The target is an exonuclease domain-containing protein from Pseudomonadota.

Target sequence: MPFIIDVEASGFGRGSYPIEVGFARPDGSVFSCLIKPEPDWEHWDESAEQVHGIPRTTLFEEGCCVREVAQKLNEELKGEVVYTDSWGFDSTWLSLLFYHAGLAQLFRLETLSKLLSEKQIAIWGKVKQQVTLDLEIDRHRAGPDARMLQRTFEVTALASS

Starting binder: MTYEERKIELNDRIGQALKAASPDIEFEEFLDQVKAIAAELEVDFSDNILRFEVSKVWEYYKQ

Computed backbone of the complex, before any changes:
């Protein structure tokens, strides 16, 4: 199975920053971590908070600093190709993370759509919805979402063969 | 100006466009708006990348 990464953020827009990162390993195991905001990370979209359910105060209480998060990502993912369902957003948020960590990103981020046939893309949304129900996850948390995307890839790959 | 700055601008414009859109907007209609924005900004994301981008924002605000 592919490495899948998901990033949750303070919202969608200029000044937004990552608040949680999670990835699923090829064996289906998951890592996730909240991210303590840097001092100049002041953006906050309250409507996004209503969706992901993570108060900004929780990030300061439970989050790892950007350097620890970036180090963990590099340790686990160095040399790998890691896939995302939102390349434009996630590449920007990960770039911001690594910039503030003072580290180079040592893995390649690629769009999940490069792994998908046209048949898989056509059924992706429906299968993703069913997988979310089957896994009984609360959406919009980075670890569970990364695993859900990985399972959706598996199911759509079997269905298109 | 730079490719990175144009990506950040695209991300911002996608969020703003969904918030400004009619409550009744259809997904494919919104995706077409985002394709036009990407073209204006000279961000050369594939249609599939843009579809996935739109799906991400859509799940937050349209559920």
């Amino acid at each position: 199975m592919p490495f899948i990464i998901d990033v949750e953020a303070s919202g969608f827009g200029r000044g937004s920053y990552p608040i949680e990162v999670g990835f699923a390993r090829p064996d289906g195991s998951v890592f996730s971590c909240l991210i303590k905001p840097e001092p100049d990370w002041e953006h906050w979209d309250e409507s996004a908070e209503q969706v992901h359910g993570i108060p900004r105060t929780t990030l300061f209480e439970e989050g790892c600093c950007v350097r620890e998060v970036a180090q963990k990502l590099n340790e686990e993912l160095k040399g790998e190709v890691v896939y995302t369902d939102s390349w434009g957003f996630d590449s920007t948020w990960l770039s911001l993370l690594f910039y503030h960590a003072g580290l180079a990103q040592l893995f390649r981020l690629e769009t999940l759509s490069k792994l998908l046939s046209e048949k898989q893309i056509a059924i992706w949304g429906k299968v993703k919805q069913q997988v979310t129900l089957d896994l009984e996850i609360d959406r919009h948390r980075a670890g569970p979402d990364a695993r859900m995307l990985q399972r959706t890839f598996e199911v759509t790959a079997l269905a298109s063969s | 100006m730079t490719y990175e700055e144009r990506k950040i601008e695209l991300n911002d414009r996608i969020g703003q466009a969904l918030k400004a859109a009619s409550p009744d907007i259809e997904f494919e209609e919104f995706l077409d708006q985002v394709k036009a924005i990407a073209a204006e900004l000279e961000v050369d994301f594939s249609d599939n990348i843009l579809r996935f981008e739109v799906s991400k924002v859509w799940e937050y605000y349209k559920q």

Every structure and change in binding described here is a computed prediction, not an experimental observation.

## Step 1: V57A

Val57, on binder helix 3, rests against the target's Phe12 and Phe89, and V57A trims it to a methyl group. The modelled interaction gets much weaker, so the starting design remains the running best. Ala57 still touches both rings but probably fills the space beside them less completely. Next door, binder Lys56 also loses its salt bridge to target Asp85.

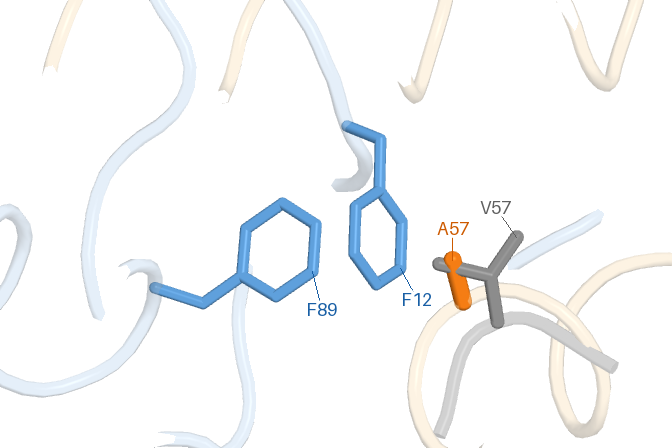
V57A with target Phe12 and Phe89, showing the old side chain in gray, the new one in orange and target residues in blue. Here and below, any dashes link polar atoms that lie close in one sampled model; only those that persist from model to model count as bonds in the text.

## Step 2: D12Y/K19N/V57Y

These substitutions replace binder Asp12, which lies against target Gly13 and Arg14; Lys19, which pairs with target Asp45; and Val57, beside the target's phenylalanines. Together they greatly weaken the modelled interaction and are dropped. The binder cannot be placed reliably, so its new contacts are unknown. Crowding by the bulky tyrosines is plausible, but no single substitution can be blamed.

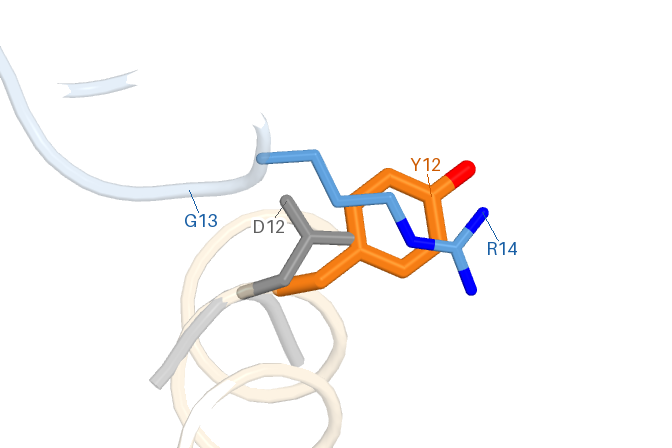
D12Y with target Gly13 and Arg14.

## Step 3: K19E

K19E reverses the charge of the binder's helix 1 lysine that forms a salt bridge with target Asp45. The result is a much weaker modelled interaction, and lysine stays. Glu19 finds no lasting partner on the target. Beyond removing an ion pair, the substitution brings one carboxylate toward another, so repulsion is a likely cost.

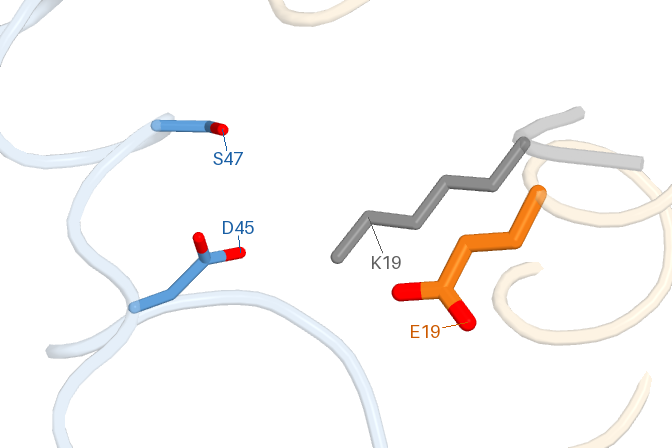
K19E with target Asp45 and Ser47.

## Step 4: I8Q

Binder Ile8, also on helix 1, leans on target Thr92. With polar glutamine in its place, the modelled interaction becomes far weaker, leaving the running best unchanged. Gln8 only grazes that threonine. A branched hydrocarbon probably covers threonine's methyl group better than a flexible side chain whose amide prefers water.

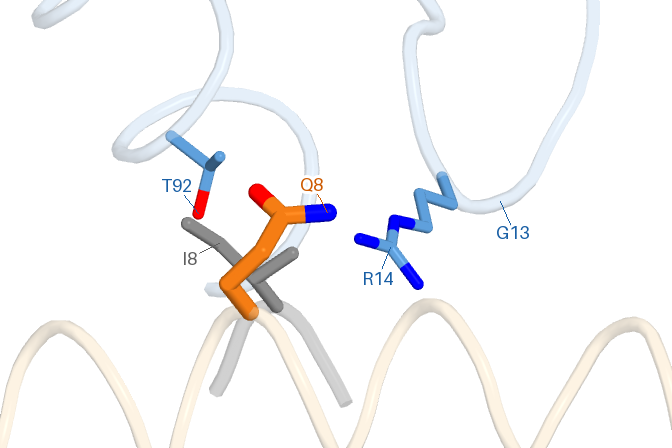
I8Q with target Gly13, Arg14 and Thr92.

## Step 5: K56S

Lys56 extends from binder helix 3 past target Phe12 and Ser86 to form salt bridges with target Asp6 and Asp85. Shortening it to serine weakens the modelled interaction sharply, and the substitution is discarded. Ser56 manages only a hydrogen bond to the target backbone at Asp85. This acidic patch appears to need both the reach and the positive charge of lysine.

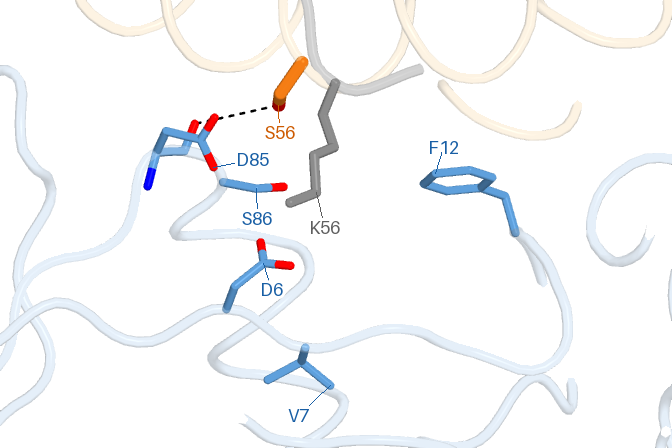
K56S with target Asp6, Val7, Phe12, Asp85 and Ser86.

## Step 6: I14E/Y60R/Y61V

Binder Ile14 touches target Phe89. Binder Tyr60 hydrogen-bonds to target Glu8 amid Phe12, Ala48, Val51 and His140, while its neighbour Tyr61 meets target Phe12, Ser47 and Asp45. Replacing all three leaves the modelled interaction much weaker, so none is kept.

Glu14 still touches target Phe89. Arg60 forms a salt bridge with target Glu8 but leaves Ala48 and His140, and Val61 makes no stable contact. Lost aromatic surface and a charge beside a nonpolar ring could both contribute.

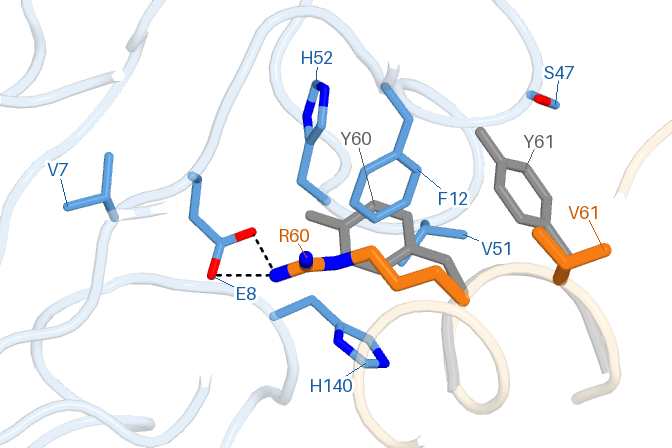
Y60R/Y61V with target residues including Glu8, Phe12, Ser47, Val51 and His140.

## Step 7: K19G/F52Y/E59D

This step removes binder Lys19's side chain, the partner of target Asp45. On binder helix 3, it adds a hydroxyl to Phe52, which sits among target Asp85, Ser113, Leu116 and Trp124, and shortens Glu59, which pairs with target Lys128 and Arg139. The modelled interaction is far weaker, and the set is rejected. No dependable arrangement of the complex emerges, so contacts cannot explain the loss.

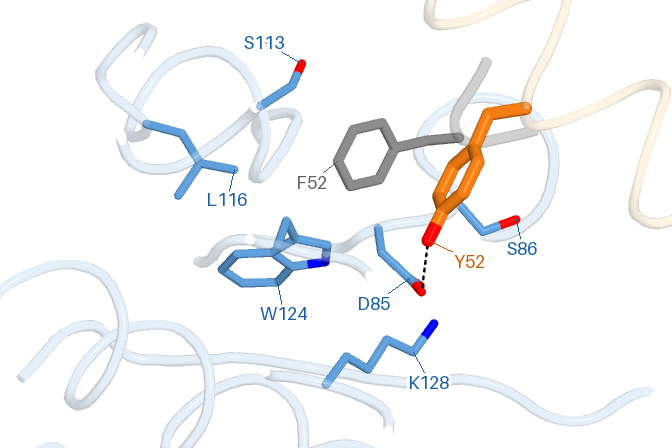
F52Y with target Asp85, Ser86, Ser113, Leu116, Trp124 and Lys128.

## Step 8: I8V/E9D/F52Y

Here F52Y, beside target Trp124, comes with the shortening of binder Ile8, which touches target Thr92, and binder Glu9, which pairs with target Arg14. A large weakening of the modelled interaction follows, and the starting design is still the running best. Again the binder's placement is uncertain. Tyr52 is common to this step and the previous one, which makes it a suspect, though neither step isolates it.

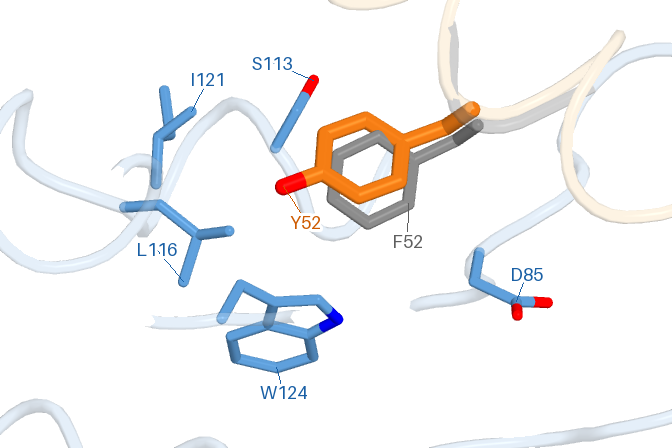
F52Y with target Asp85, Ser113, Leu116, Ile121 and Trp124.

## Step 9: E53N

Glu53, on binder helix 3, lies against target Ser86 and hydrogen-bonds to the backbone of target Trp87, Gly88 and Phe89. E53N makes it shorter and neutral. The modelled interaction gets stronger, and this variant becomes the running best.

Asn53 keeps the bonds to target Trp87 and Gly88 and still touches Ser86 and Phe89, though it no longer bonds to the latter. No added contact explains the gain; a shorter side chain may simply fit with less strain.

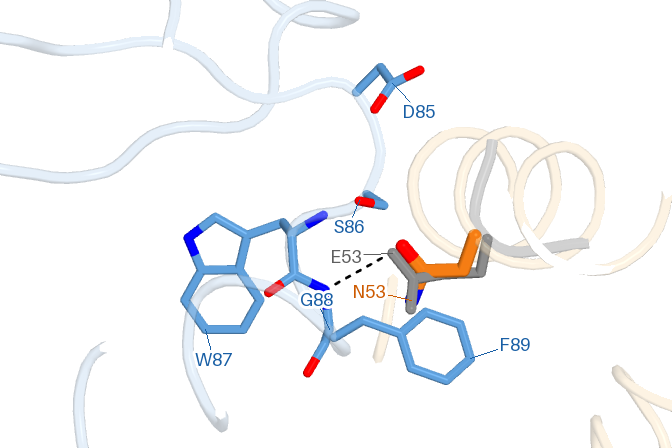
E53N with target Asp85, Ser86, Trp87, Gly88 and Phe89.

## Step 10: F45S

From a binder loop, Phe45 covers target Trp87 and Gly88. Exchanging its ring for a small, polar serine makes the modelled interaction weaker, so phenylalanine is retained. Ser45 has no persistent contact with the target, and binder Ile8 also comes away from target Thr92. The ring probably buries nonpolar surface and helps seat the binder.

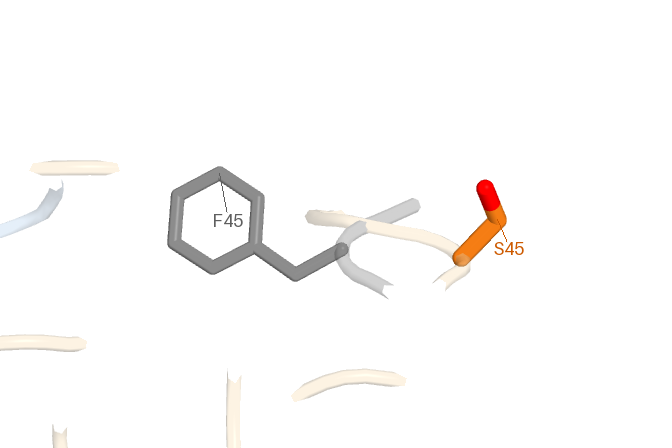
F45S, with the old binder laid onto the new pose and no target residue near enough to draw.

## Step 11: E59I

E59I puts a branched hydrocarbon where binder Glu59 forms salt bridges with target Lys128 and Arg139. The modelled interaction weakens, and glutamate stays. Ile59 touches target His140 instead, while binder Tyr60 loses its contact with that histidine. The new packing seems a poor exchange for charge pairing at this basic patch.

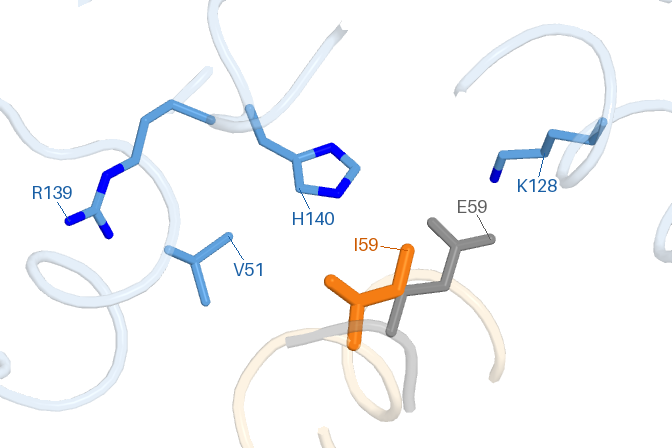
E59I with target Val51, Lys128, Arg139 and His140.

## Step 12: N53L

Binder Asn53, hydrogen-bonded to the backbone of target Trp87 and Gly88, becomes leucine, which is similar in shape but nonpolar. The modelled interaction comes out much weaker, and the running best stands. Leu53 fits against target Ser86, Gly88 and Phe89 but makes no hydrogen bonds. Covering polar backbone groups without offering them a partner is the likely penalty.

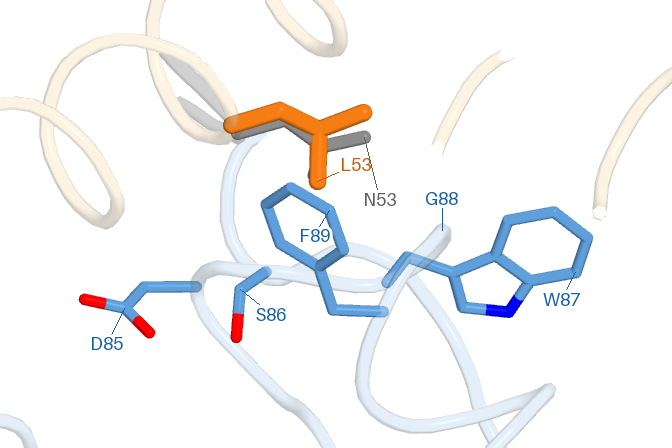
N53L with the target stretch from Asp85 to Phe89.

## Step 13: F52Y

F52Y now comes alone, adding a hydroxyl to the binder ring nestled among target Asp85, Ser113, Leu116 and Trp124. This is enough to make the modelled interaction far weaker, so Phe52 remains. Tyr52 still meets target Ser113 and Trp124 but loses Asp85 and Leu116. A hydroxyl fixed at the tip of a rigid ring may lack room or a partner, displacing the ring. It could also have contributed in steps 7 and 8.

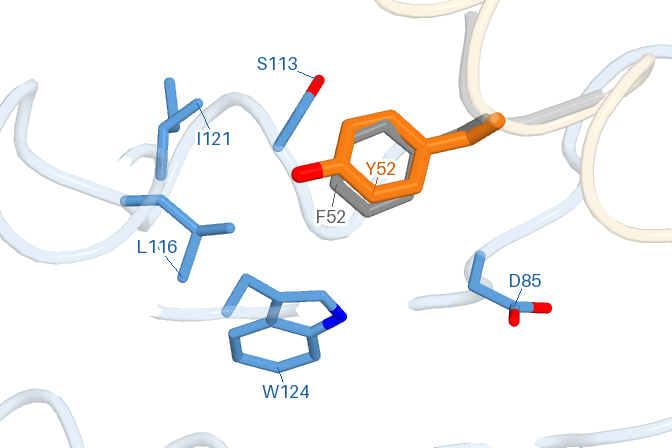
F52Y among target Asp85, Ser113, Leu116, Ile121 and Trp124.

## Step 14: N53D

N53D gives binder Asn53 a negative charge without changing its length, where it bonds to the backbone of target Trp87 and Gly88. The modelled interaction strengthens, and Asp53 is carried forward in the new running best.

Its contacts match those of asparagine, while binder Asn48 now touches target Ser113. Backbone NH groups at the start of a helix often favor a carboxylate, which may explain the gain. Aspartate would then combine glutamate's charge with asparagine's fit, while making the hydrogen bonds that leucine cannot.

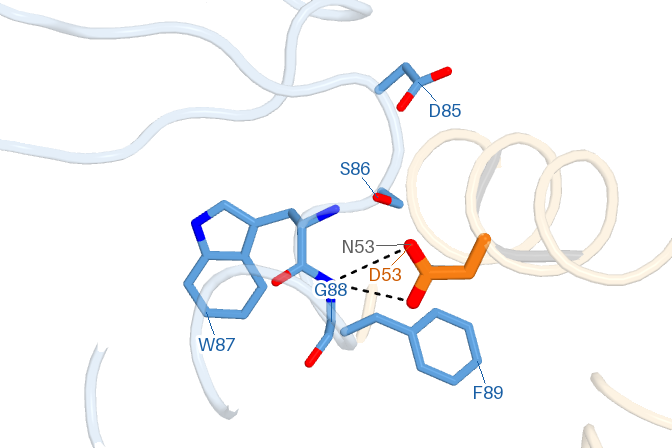
N53D with target Asp85, Ser86, Trp87, Gly88 and Phe89.

## Step 15: Y3F/G15D/I49L

Tyr3 and Gly15 on binder helix 1 have no regular contact with the target, while Ile49 on helix 3 touches target Thr111. Substituting all three gives a stronger modelled interaction, and the whole set joins the running best.

Phe3 remains out of contact. Asp15 reaches target Phe12 and Gly13, although it lies near the like charge of target Asp45, and Leu49 adds contact with target Trp87. Binder Tyr61 switches its hydrogen bonding from target Asp45 to Ser47. Broader packing probably accounts for the gain, but the credit cannot be divided among the substitutions.

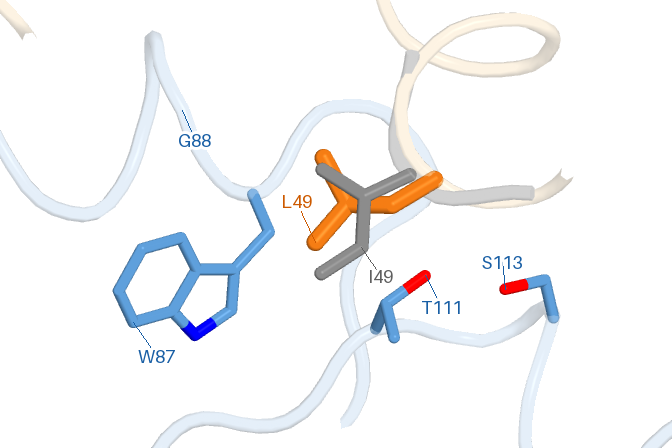
I49L with target Trp87, Gly88, Thr111 and Ser113.

## Step 16: L49Y/D53T/Y60I

All three sites lie on binder helix 3: Leu49 against target Trp87 and Thr111, Asp53 at the backbone of target Trp87 and Gly88, and Tyr60 by target Glu8 and Phe12. The modelled interaction weakens greatly, and the set is dropped.

Tyr49 gains a hydrogen bond to the target's Gly88 backbone, but Thr53 loses the backbone bonds and Ile60 gives up target Glu8 and Ala48. The loss at position 53 echoes N53L and is a plausible cause, though it is not isolated here.

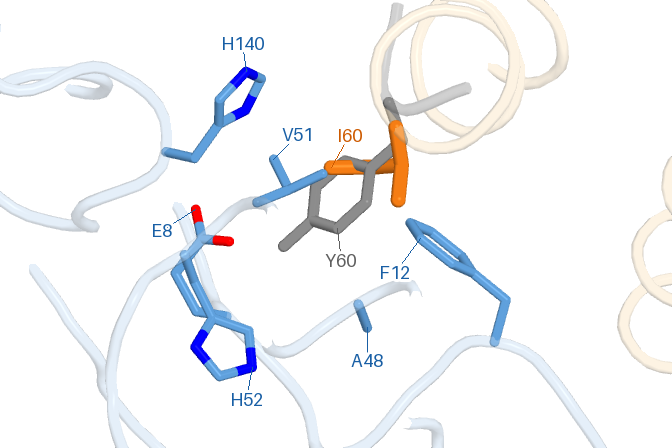
Y60I with target Glu8, Phe12, Ala48, Val51, His52 and His140.

## Step 17: K19L

K19L replaces binder Lys19, still paired with target Asp45, with an uncharged side chain. The modelled interaction hardly changes, and the running best keeps lysine. Leu19 does not engage the target, while binder Tyr61 resumes hydrogen bonding to target Asp45. The salt bridge therefore looks dispensable here. That suggests K19E suffered mainly from its negative charge, although it was made in a different background.

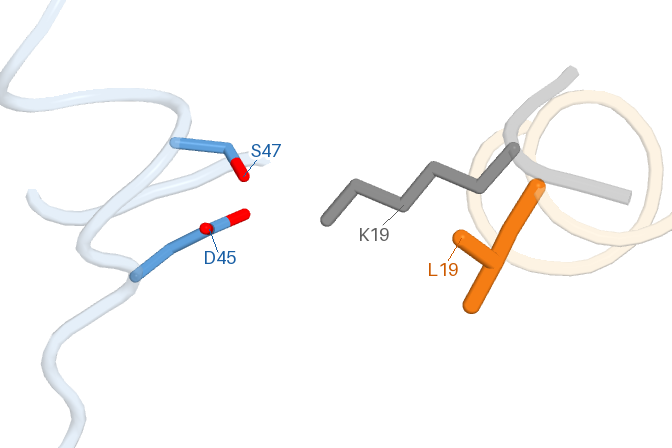
K19L with target Asp45 and Ser47.

## Step 18: F52R

Binder Phe52, now touching target Ile121 as well as Asp85, Ser113, Leu116 and Trp124, becomes arginine. The strength of the modelled interaction stays about the same, so the substitution is not adopted.

Arg52 leaves target Leu116 and Ile121 but forms a salt bridge with Asp85, and binder Lys56 shifts from that aspartate to target Asp90. New charge pairing probably offsets the lost nonpolar contact, a compensation unavailable to tyrosine.

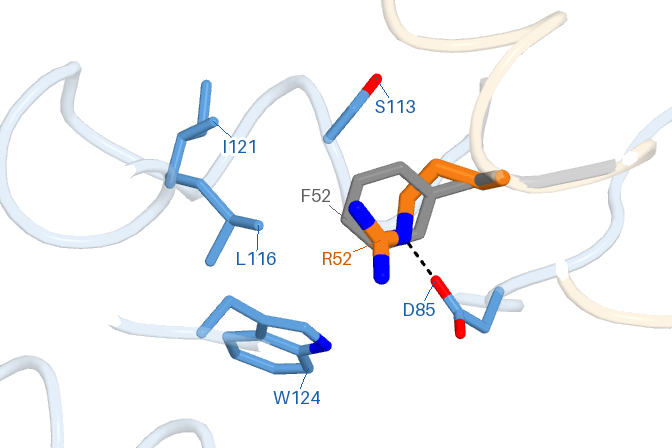
F52R with target Asp85, Ser113, Leu116, Ile121 and Trp124.

## Step 19: I14V/Y60F/Y61F

This step shortens binder Ile14 beside target Phe89. It also strips the hydroxyls from binder Tyr60, bonded to target Glu8, and binder Tyr61, bonded to target Ser47 and the Ala48 backbone. The modelled interaction is essentially unchanged, and the running best holds.

Val14 only brushes target Phe89. Phe60 and Phe61 lose the hydrogen bonds but preserve the ring contacts, suggesting that aromatic surface matters more here than the hydroxyls, although opposing effects could cancel within the set.

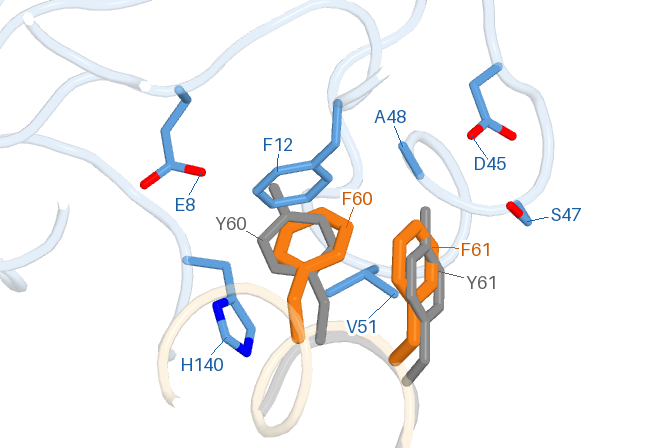
Y60F/Y61F with target Glu8, Phe12, Asp45, Ser47, Ala48, Val51 and His140.

## The resulting design

The best design overall is that of step 15, which carries Y3F/G15D/I49L/E53D relative to the start. Its modelled interaction is much stronger than the starting binder's, and its interface is predicted with confidence.

Final binder: MTFEERKIELNDRIDQALKAASPDIEFEEFLDQVKAIAAELEVDFSDNLLRFDVSKVWEYYKQ

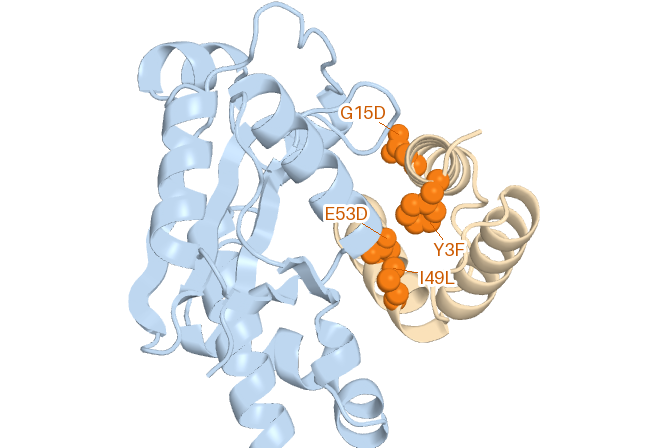
The whole final complex, with the target in pale blue, the binder in pale orange and side chains that differ from the start as orange spheres.

## What the predictions favor

Binder helix 3 carries much of the interface. At position 53, the predictions favor a short hydrogen-bond acceptor facing the backbone of target Trp87 and Gly88: aspartate first, then asparagine, then glutamate. They also favor long, charged side chains opposite the target's charged patches, with Lys56 facing target Asp6 and Asp85, and Glu59 facing target Lys128 and Arg139.

Around these polar contacts, the preference is for well-fitted nonpolar surface. That means binder Val57 against target Phe12 and Phe89, binder Ile8 against target Thr92, and binder Phe45 over target Trp87. Aromatic rings appear to suit binder positions 60 and 61, with or without hydroxyls, and position 52 takes phenylalanine or arginine about equally well. Binder Phe3, Asp15 and Leu49 are supported only as a set.

In the binder, the predictions argue against tyrosine at 52, a nonpolar residue at 53 and glutamine at 8. They also disfavor shrinking the side chains at 45 and 57 or removing the charges at 56 and 59. Position 19 can apparently do without its positive charge, but an acidic residue there, facing target Asp45, is best avoided.